Side-chain preferences of a minibinder designed against a bacterial antibiotic biosynthesis monooxygenase

The starting design was a 66-residue minibinder that laid two helices against a surface, formed mostly of loops, on a bacterial antibiotic biosynthesis monooxygenase. All structures and outcomes described here were computed, and none was measured.

The target sequence was: MIARTWNGRVPAHHADGFERHLLATGVAEAARLAGYAGAQILRDEANGHVEFRLITYWDDWAAIRRFAGEELTAAVLYPGDEAYELIPGTTVRHHLVSFGHPLTERPDAA

The starting binder sequence was: QPPTVEELREARKIVFAAIRQAIGKSASFLVRLPGGEELNLAELQRLFEELYERYERAKAEEAARQ

Backbone model:
């Protein structure tokens, strides 16, 4: 399993709108592809901005190539990203997942 | 004459679209901007960072005039 990590930041007043946009674009597109294994969105707020970290999880490199194409370290940016005053990462990092404890669903899973 | 907040927002939007075209391309791939400049990804990123700083400053100056 491979983690693909993207970073970008927006002004704090755009954070909730940008997260919805990110879910509707990058996460939704990734989730339709074979070999997608999950995602996390992380936030860190400082200096009137929120830094987003999107981590997508993939079975193998072939799955990532289906999403990102041949330039694996290139970020995928979407139309409408600029409406949130996004300062985008243009590259991404990949890491082998060597250990993971599954996140539990804290609400009733039934 | 310094550019307005709206002019800076538009310039950032144009440069963002150019960055999207240049991502994943080689350093020899150039995007032509409306002003006639042709820039690769690294140059576009530097311009975008400069425009970000100018835009944030212009917004702060506009707010301070209240």
């Amino acid at each position: 399993m491979i983690a693909r990590t993207w970073n970008g930041r927006v002004p704090a007043h755009h954070a909730d709108g940008f997260e919805r946009h990110l879910l509707a674009t990058g996460v939704a597109e990734a989730a339709r592809l074979a070999g997608y294994a999950g995602a996390q969105i992380l936030r860190d707020e400082a200096n009137g901005h929120v830094e987003f970290r999107l981590i997508t999880y993939w079975d193998d490199w072939a799955a990532i190539r289906r999403f990102a194409g041949e330039e694996l370290t290139a970020a995928v940016l979407y139309p409408g990203d600029e409406a949130y005053e996004l300062i985008p990462g243009t590259t991404v990092r990949h890491h082998l997942v060597s250990f993971g404890h599954p996140l539990t669903e804290r609400p009733d899973a039934a | 004459q310094p550019p307005t907040v709206e002019e800076l927002r538009e310039a950032r939007k144009i440069v963002f679209a150019a960055i999207r075209q240049a991502i994943g391309k080689s350093a020899s791939f150039l995007v032509r901007l409306p002003g006639g400049e042709e820039l690769n990804l690294a140059e576009l990123q530097r311009l975008f960072e400069e425009l970000y700083e100018r835009y944030e400053r212009a917004k702060a100056e506009e707010a301070a005039r209240q």

In the binder's first helix, K13 rested on target E82, F16 sat among target L77, D81, E82, L86 and P88, and R20 lay along target L77 to P79. Binder I23, in the following loop, touched target A74, L77 and T90. Along the second helix, Q45 met target T90, F48 met target P88, and Y52 met target H49 and I87, while binder Y55, E56 and K59 gathered around target E85. Each trial mutated the best design so far, termed the incumbent, and mutations were carried forward only when they improved on it.

Trial 1 made R20W, replacing an arginine that lay against target L77, Y78 and P79 and hydrogen-bonded to the L77 backbone. The predicted verdict was that binding worsened greatly. The variant could not be placed reliably on the target, so no new contacts could be read. A broad, rigid indole may have fitted this loop less readily than a flexible side chain.

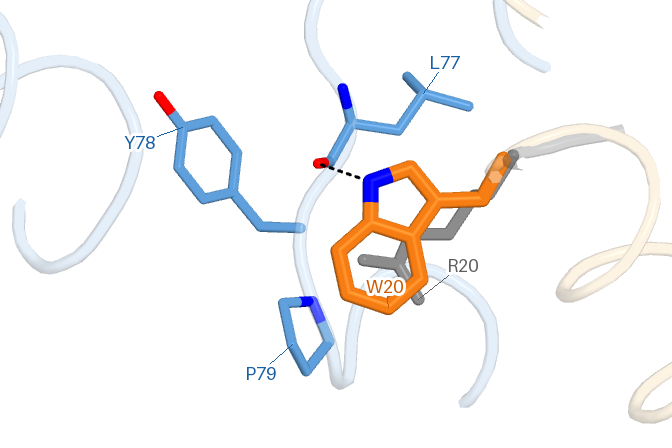
R20W is shown beside target L77, Y78 and P79, with the old side chain gray, the new one orange and target residues blue. These views use one predicted model apiece and draw its polar contacts as dashes; only those that persist from model to model count as bonds in the text.

Trial 2 combined Q45N and F48W in the second helix, where Q45 hydrogen-bonded to target T90 and F48 rested on target P88. Following these mutations, the modelled complex showed severely impaired binding. No dependable arrangement emerged. The shorter amide may have fallen short of T90, or the larger ring may have crowded P88, but the two effects could not be separated.

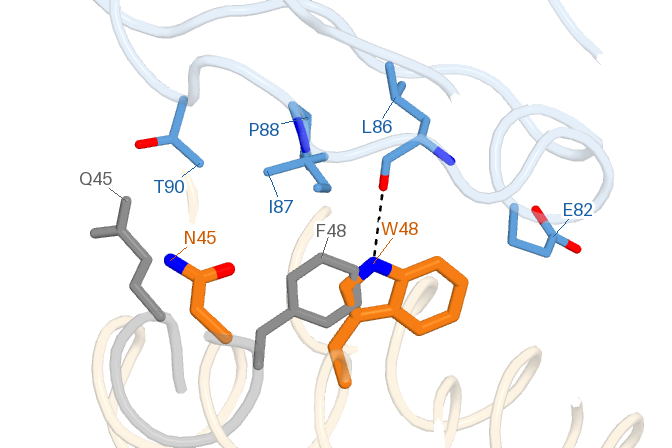
F48W and Q45N are shown with target E82, L86, I87, P88 and T90.

Trial 3 paired K13R, at a lysine touching target E82, with Y55K, at a tyrosine hydrogen-bonded to target E85. The variant was predicted to be on par with the incumbent. R13 stayed against E82, K55 formed a salt bridge with E85, and binder L41 reached target T90. Exchanging one polar interaction for another probably gained little, since charged groups must shed water to pair.

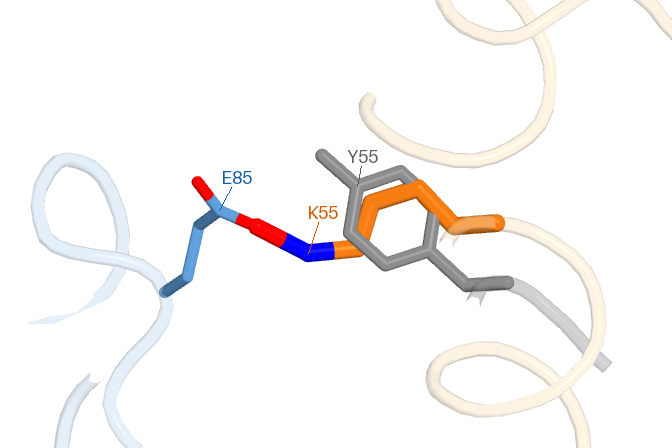
Y55K is shown beside target E85.

Trial 4 joined I23F to Q45N. The loop isoleucine had touched target A74, L77 and T90, and the glutamine had hydrogen-bonded to T90. With these mutations, the binder was expected to bind far less tightly. Its position on the target was unresolved. Suspicion fell on Q45N, which was shared with trial 2, although in both cases an enlarged side chain elsewhere could have been responsible.

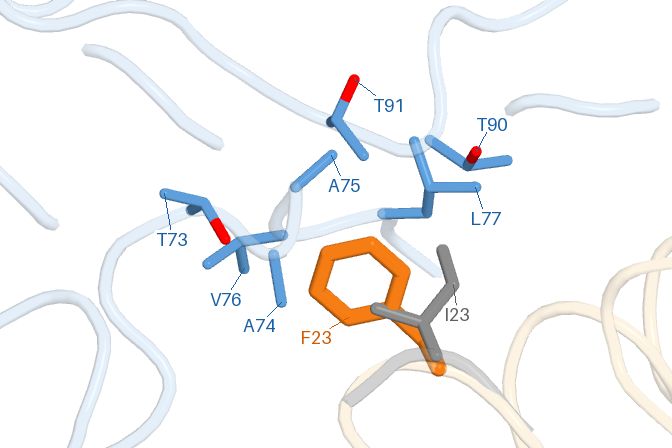
I23F is laid onto the earlier design's pose, near target A74, A75, L77 and T90.

Trial 5 introduced F16W and Y52E. F16 had nestled among target L77, D81, E82, L86 and P88, while Y52 had touched target I87 and hydrogen-bonded to target H49. The pair impaired predicted binding. W16 no longer reached L86 or P88, E52 kept only I87, and binder Y55 lost its hydrogen bond to target E85. Either mutation could have outweighed the packing gained by binder L41 and F48.

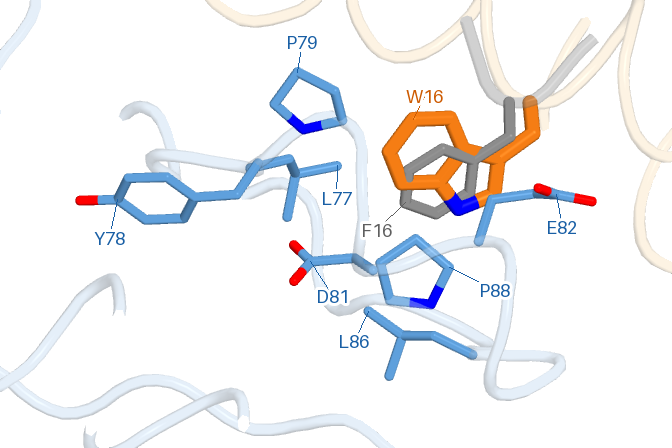
F16W is shown among target L77, D81, E82, L86 and P88.

Trial 6 made Y52H alone, at the tyrosine that lay against target H49 and I87. Modelled binding rose, and the variant became the incumbent. Histidine preserved the hydrogen bond to H49 and the contact with I87. Binder R12 gained a hydrogen bond to the backbone of target E85, and binder L41 and F48 reached target T90 and I87 respectively, although binder R20 left target Y78. The smaller polar ring plausibly let neighbouring residues settle closer.

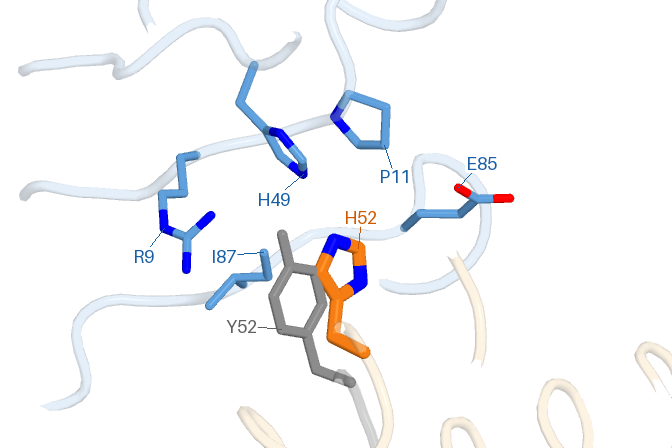
Y52H is shown with target P11, H49, E85 and I87.

Trial 7 trimmed the loop with I23V, where isoleucine had contacted target A74, L77 and T90. The computed verdict was steady binding. Valine kept A74 and T90 and exchanged L77 for target A75, suggesting that a slightly smaller branched hydrophobe served about equally well.

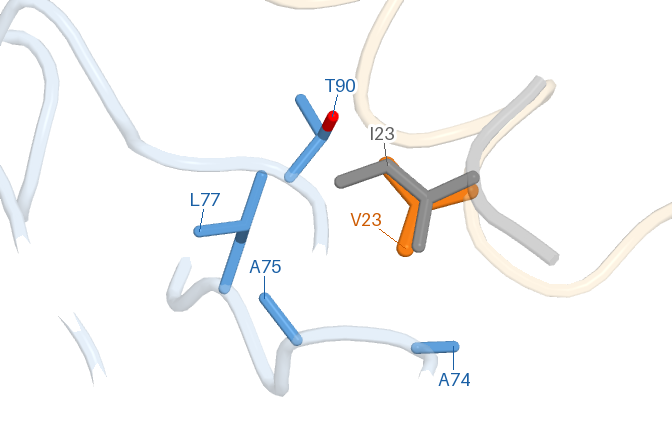
I23V is shown with target A74, A75, L77 and T90.

Trial 8 added a hydroxyl with F16Y and removed one with Y55F. In the incumbent, F16 touched target D81, E82, L86 and P88, and Y55 hydrogen-bonded to target E85. Following the exchange, predicted binding was essentially unchanged. Y16 hydrogen-bonded to D81, F55 simply rested on E85, and binder R9 formed a salt bridge with E85. The hydrogen bonds gained and lost may have cancelled, or neither may have mattered much.

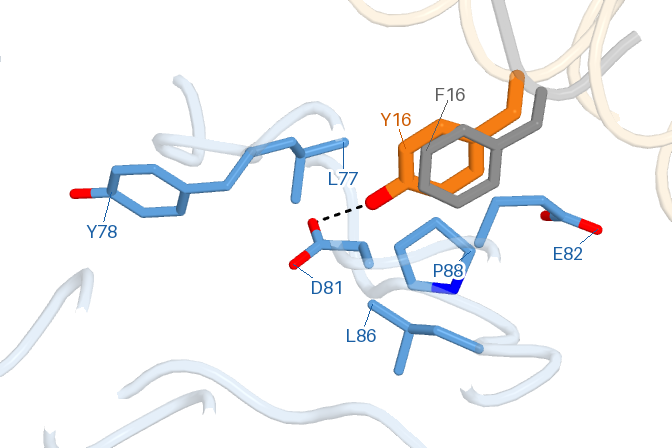
F16Y is shown among target L77, D81, E82, L86 and P88.

Trial 9 combined R12Y and E56R. R12 had formed a salt bridge with target E82 and hydrogen bonds to the backbone of target E85 and L86, while E56 sat near the like charge of E85. The variant was predicted to be a much poorer binder than the incumbent. Of those bonds, Y12 kept only the one to L86. R56 hydrogen-bonded to target H49, and binder H52 ceased to do so. Competition for H49 and a bulky ring at position 12 were both plausible causes.

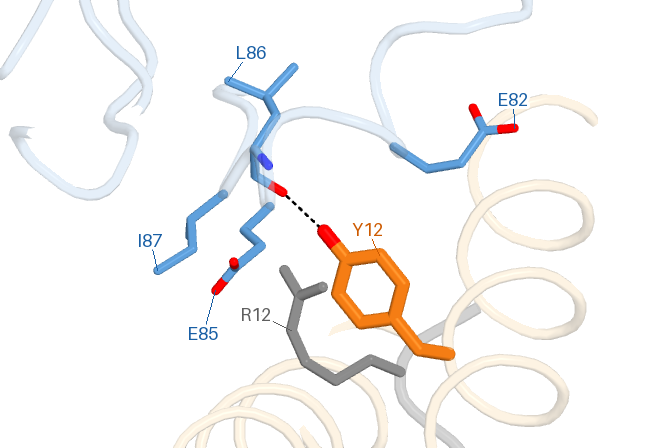
R12Y is shown with target E82, E85, L86 and I87.

Trial 10 made H52S, removing the ring that hydrogen-bonded to target H49 and leaned on target I87. With serine, the binder was expected to bind less tightly. S52 lost the bond and only grazed I87, and binder R12 and Y55 lost their hydrogen bonds to target E85. Serine was apparently too short to span this site and support its neighbours.

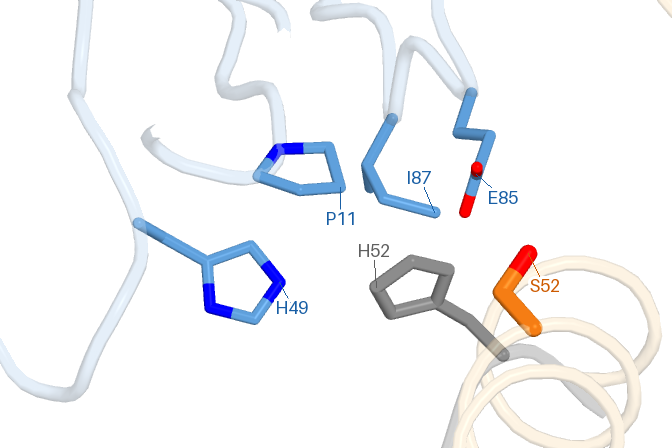
H52S is shown with target P11, H49, E85 and I87.

Trial 11 introduced E49I, at a binder glutamate that formed a salt bridge with target R9. The mutation did not appreciably move predicted binding. I49 made only glancing contact with target I87, and binder R20 regained target Y78. The salt bridge therefore seemed dispensable.

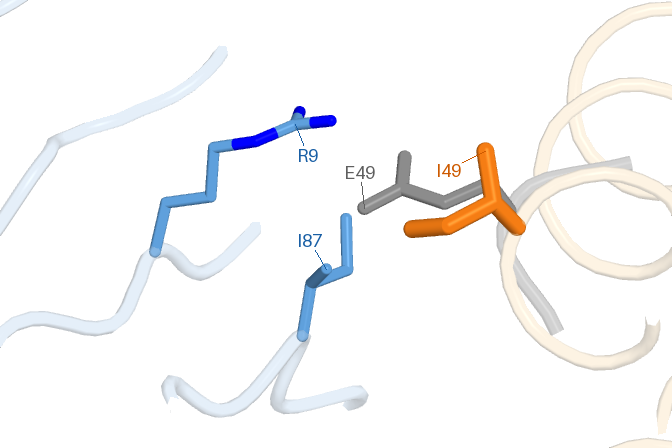
E49I is shown with target R9 and I87.

Trial 12 replaced two aromatic residues through F48H and Y55L. F48 had rested on target I87 and P88, and Y55 had hydrogen-bonded to target E85. Modelled binding rose, and both mutations joined Y52H in the incumbent. The new side chains made only faint contacts, H48 with target E82, L86 and P88 and L55 with E85, which did not explain the gain. The benefit may have been indirect, since binder R9 formed a salt bridge with E85, and binder R12 and R20 gained packing against target E82 and Y78 respectively.

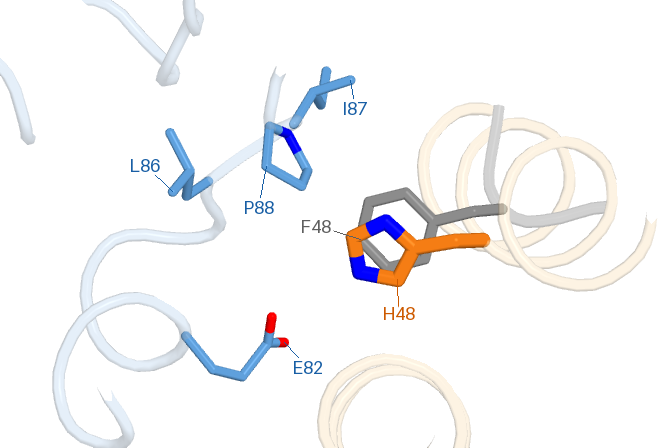
F48H is shown with target E82, L86, I87 and P88.

Trial 13 paired N40S, at a loop residue without lasting target contact, with H52F, at the histidine that now touched target P11 and I87 and hydrogen-bonded to target H49. The predicted verdict was much worse binding. F52 touched all three but could not form the hydrogen bond, and binder R12 and K13 lost contact with target E85 and E82 respectively. Loss of the polar ring was the likelier cause, although N40S was not tested separately.

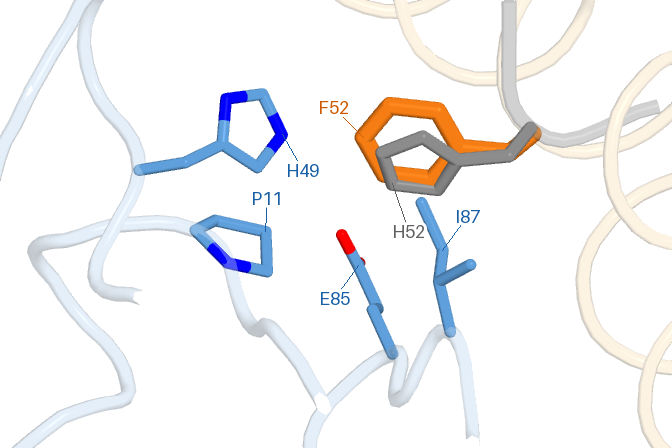
H52F is shown with target P11, H49, E85 and I87.

Trial 14 made R20F and E49L. R20 had lain along target L77 to P79, hydrogen-bonded to the L77 backbone, while E49 now only brushed target I87. Following these mutations, the modelled complex showed impaired binding. F20 kept the packing without the bond, L49 settled on I87, and binder R12 lost its packing against target E82. Read alongside R20W and E49I, this suggested that an aromatic ring suited position 20 poorly.

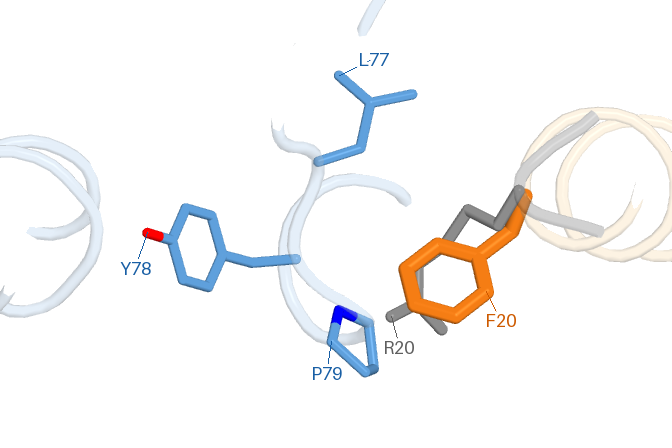
R20F is shown beside target L77, Y78 and P79.

Trial 15 combined R12G and E56Q. R12 still held its salt bridge with target E82 and its bonds to the backbone of target E85 and L86, and E56 remained close to the negative charge of E85. The variant was predicted to be a better binder than the incumbent and replaced it. G12 made no lasting contact, whereas Q56 hydrogen-bonded to E85, and binder H48 and H52 gained packing on target I87 and E85 respectively. Turning a repulsion into a hydrogen bond offered a reasonable explanation, but removing the arginine may also have helped the helices settle.

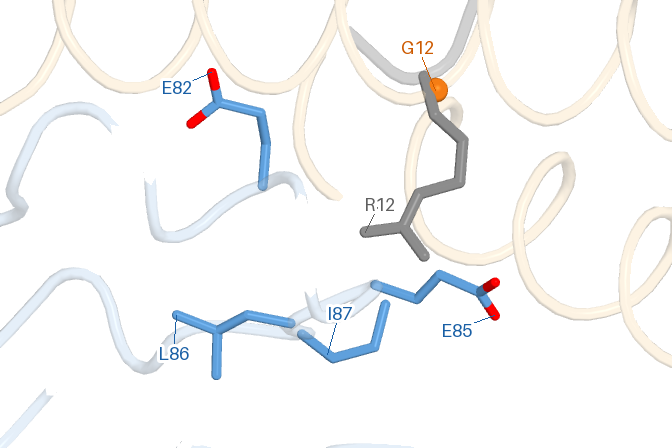
R12G is shown with target E82, E85, L86 and I87.

Trial 16 introduced E49M, at a glutamate that by then rested on target I87. With methionine, the binder was expected to bind about as tightly. M49 kept that contact while binder H48 lost its own with I87, so greater hydrophobicity here appeared to offer no net advantage.

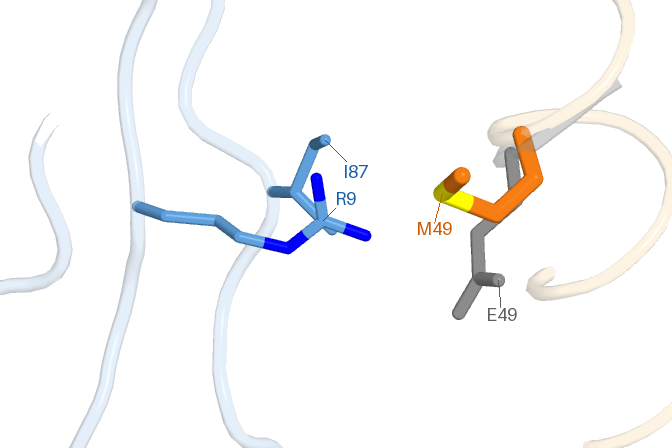
E49M is shown with target R9 and I87.

Trial 17 combined Q1N, at a terminus with no persistent target contact, and I23V, at the isoleucine touching target A74, L77 and T90. The pair left predicted binding about where it was. N1 remained uninvolved, and V23 again traded L77 for target A75, consistent with the tolerance seen in trial 7.

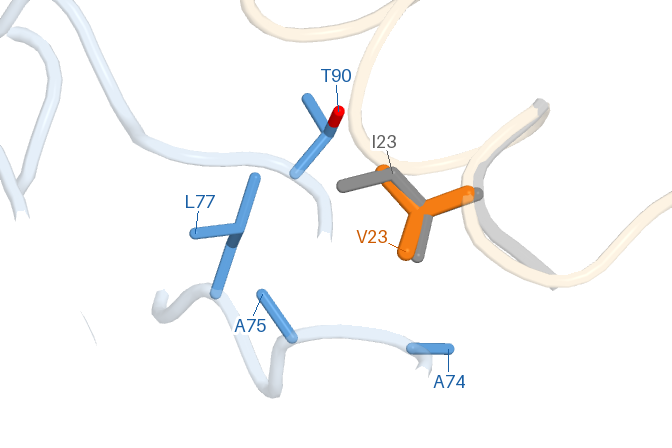
I23V is shown near target A74, A75, L77 and T90.

Trial 18 made I23E at the same contact with target A74, L77 and T90. Modelled binding dropped. Glutamate hydrogen-bonded to the backbone of target A75 and retained L77, but gave up A74 and T90. The new bond probably could not repay the lost packing and the cost of placing a charge on a largely nonpolar patch.

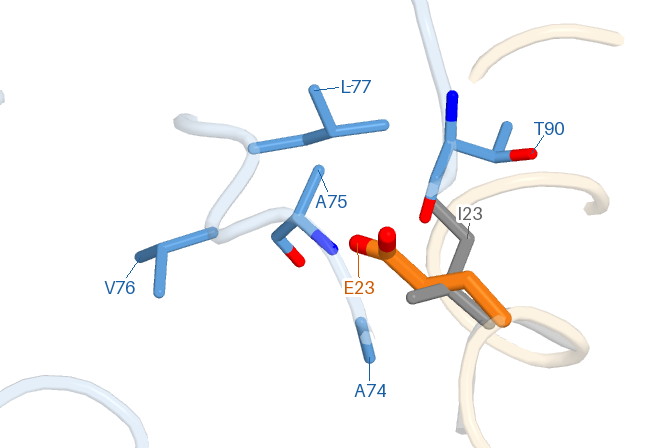
I23E is shown with target A74, A75, V76, L77 and T90.

Trial 19 made R20N, shortening the residue that covered target L77, Y78 and P79 and hydrogen-bonded to the L77 backbone. The computed verdict was steady binding. N20 touched only L77, implying that the arginine's other interactions were dispensable. The earlier losses with tryptophan and phenylalanine thus more likely reflected aromatic bulk than a missing hydrogen bond.

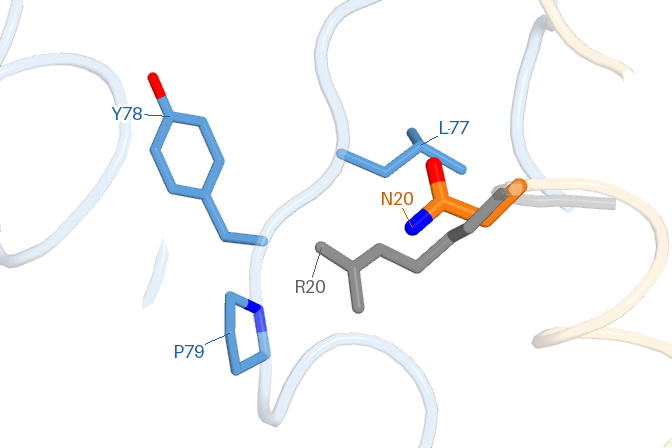
R20N is shown beside target L77, Y78 and P79.

The best design overall was the incumbent from trial 15, which carried R12G, F48H, Y52H, Y55L and E56Q. It was predicted to bind far better than the starting design, and its interface was modelled with confidence.

Its sequence was: QPPTVEELREAGKIVFAAIRQAIGKSASFLVRLPGGEELNLAELQRLHEELHERLQRAKAEEAARQ

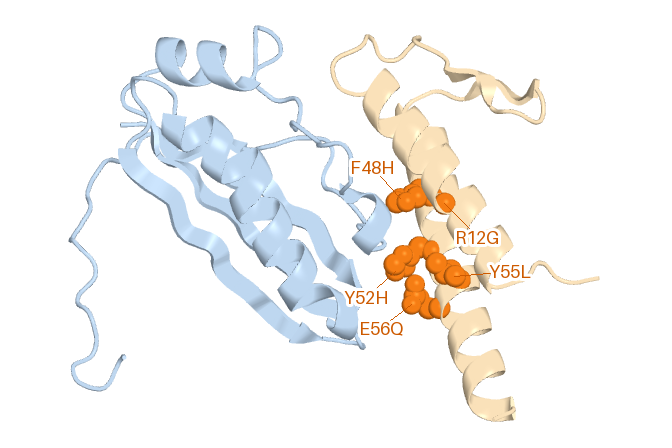
The whole final complex is shown with the target pale blue, the binder pale orange and the side chains that differ from the start as orange spheres.

Taken together, the predictions favored a binder that covered the target's nonpolar loop residues without excess bulk. Binder F16 carried broad packing from target L77 to P88, and tyrosine was tolerated there in a paired mutation. Position 23 suited isoleucine or valine against target A74 and T90, and position 20 accepted arginine or asparagine. Binder L41 and Q45 also covered T90. The clearest preference was for histidine at position 52, a compact polar ring able to hydrogen-bond to target H49 while resting on target I87. Around target E85, the favored arrangement was positive or neutral, with binder R9 and K59 forming salt bridges and Q56 a hydrogen bond. Binder H48 with L55, and G12 with Q56, were supported only as pairs, while hydrophobic replacements at binder position 49 brought no gain.

The predictions disfavored large aromatic rings at binder position 20, glutamate at 23, and residues at 52 that lost the bond to target H49. They also argued for caution with Q45N, F48W, I23F, F16W, R12Y and E56R, although each of these appeared only alongside another mutation and none could be blamed alone.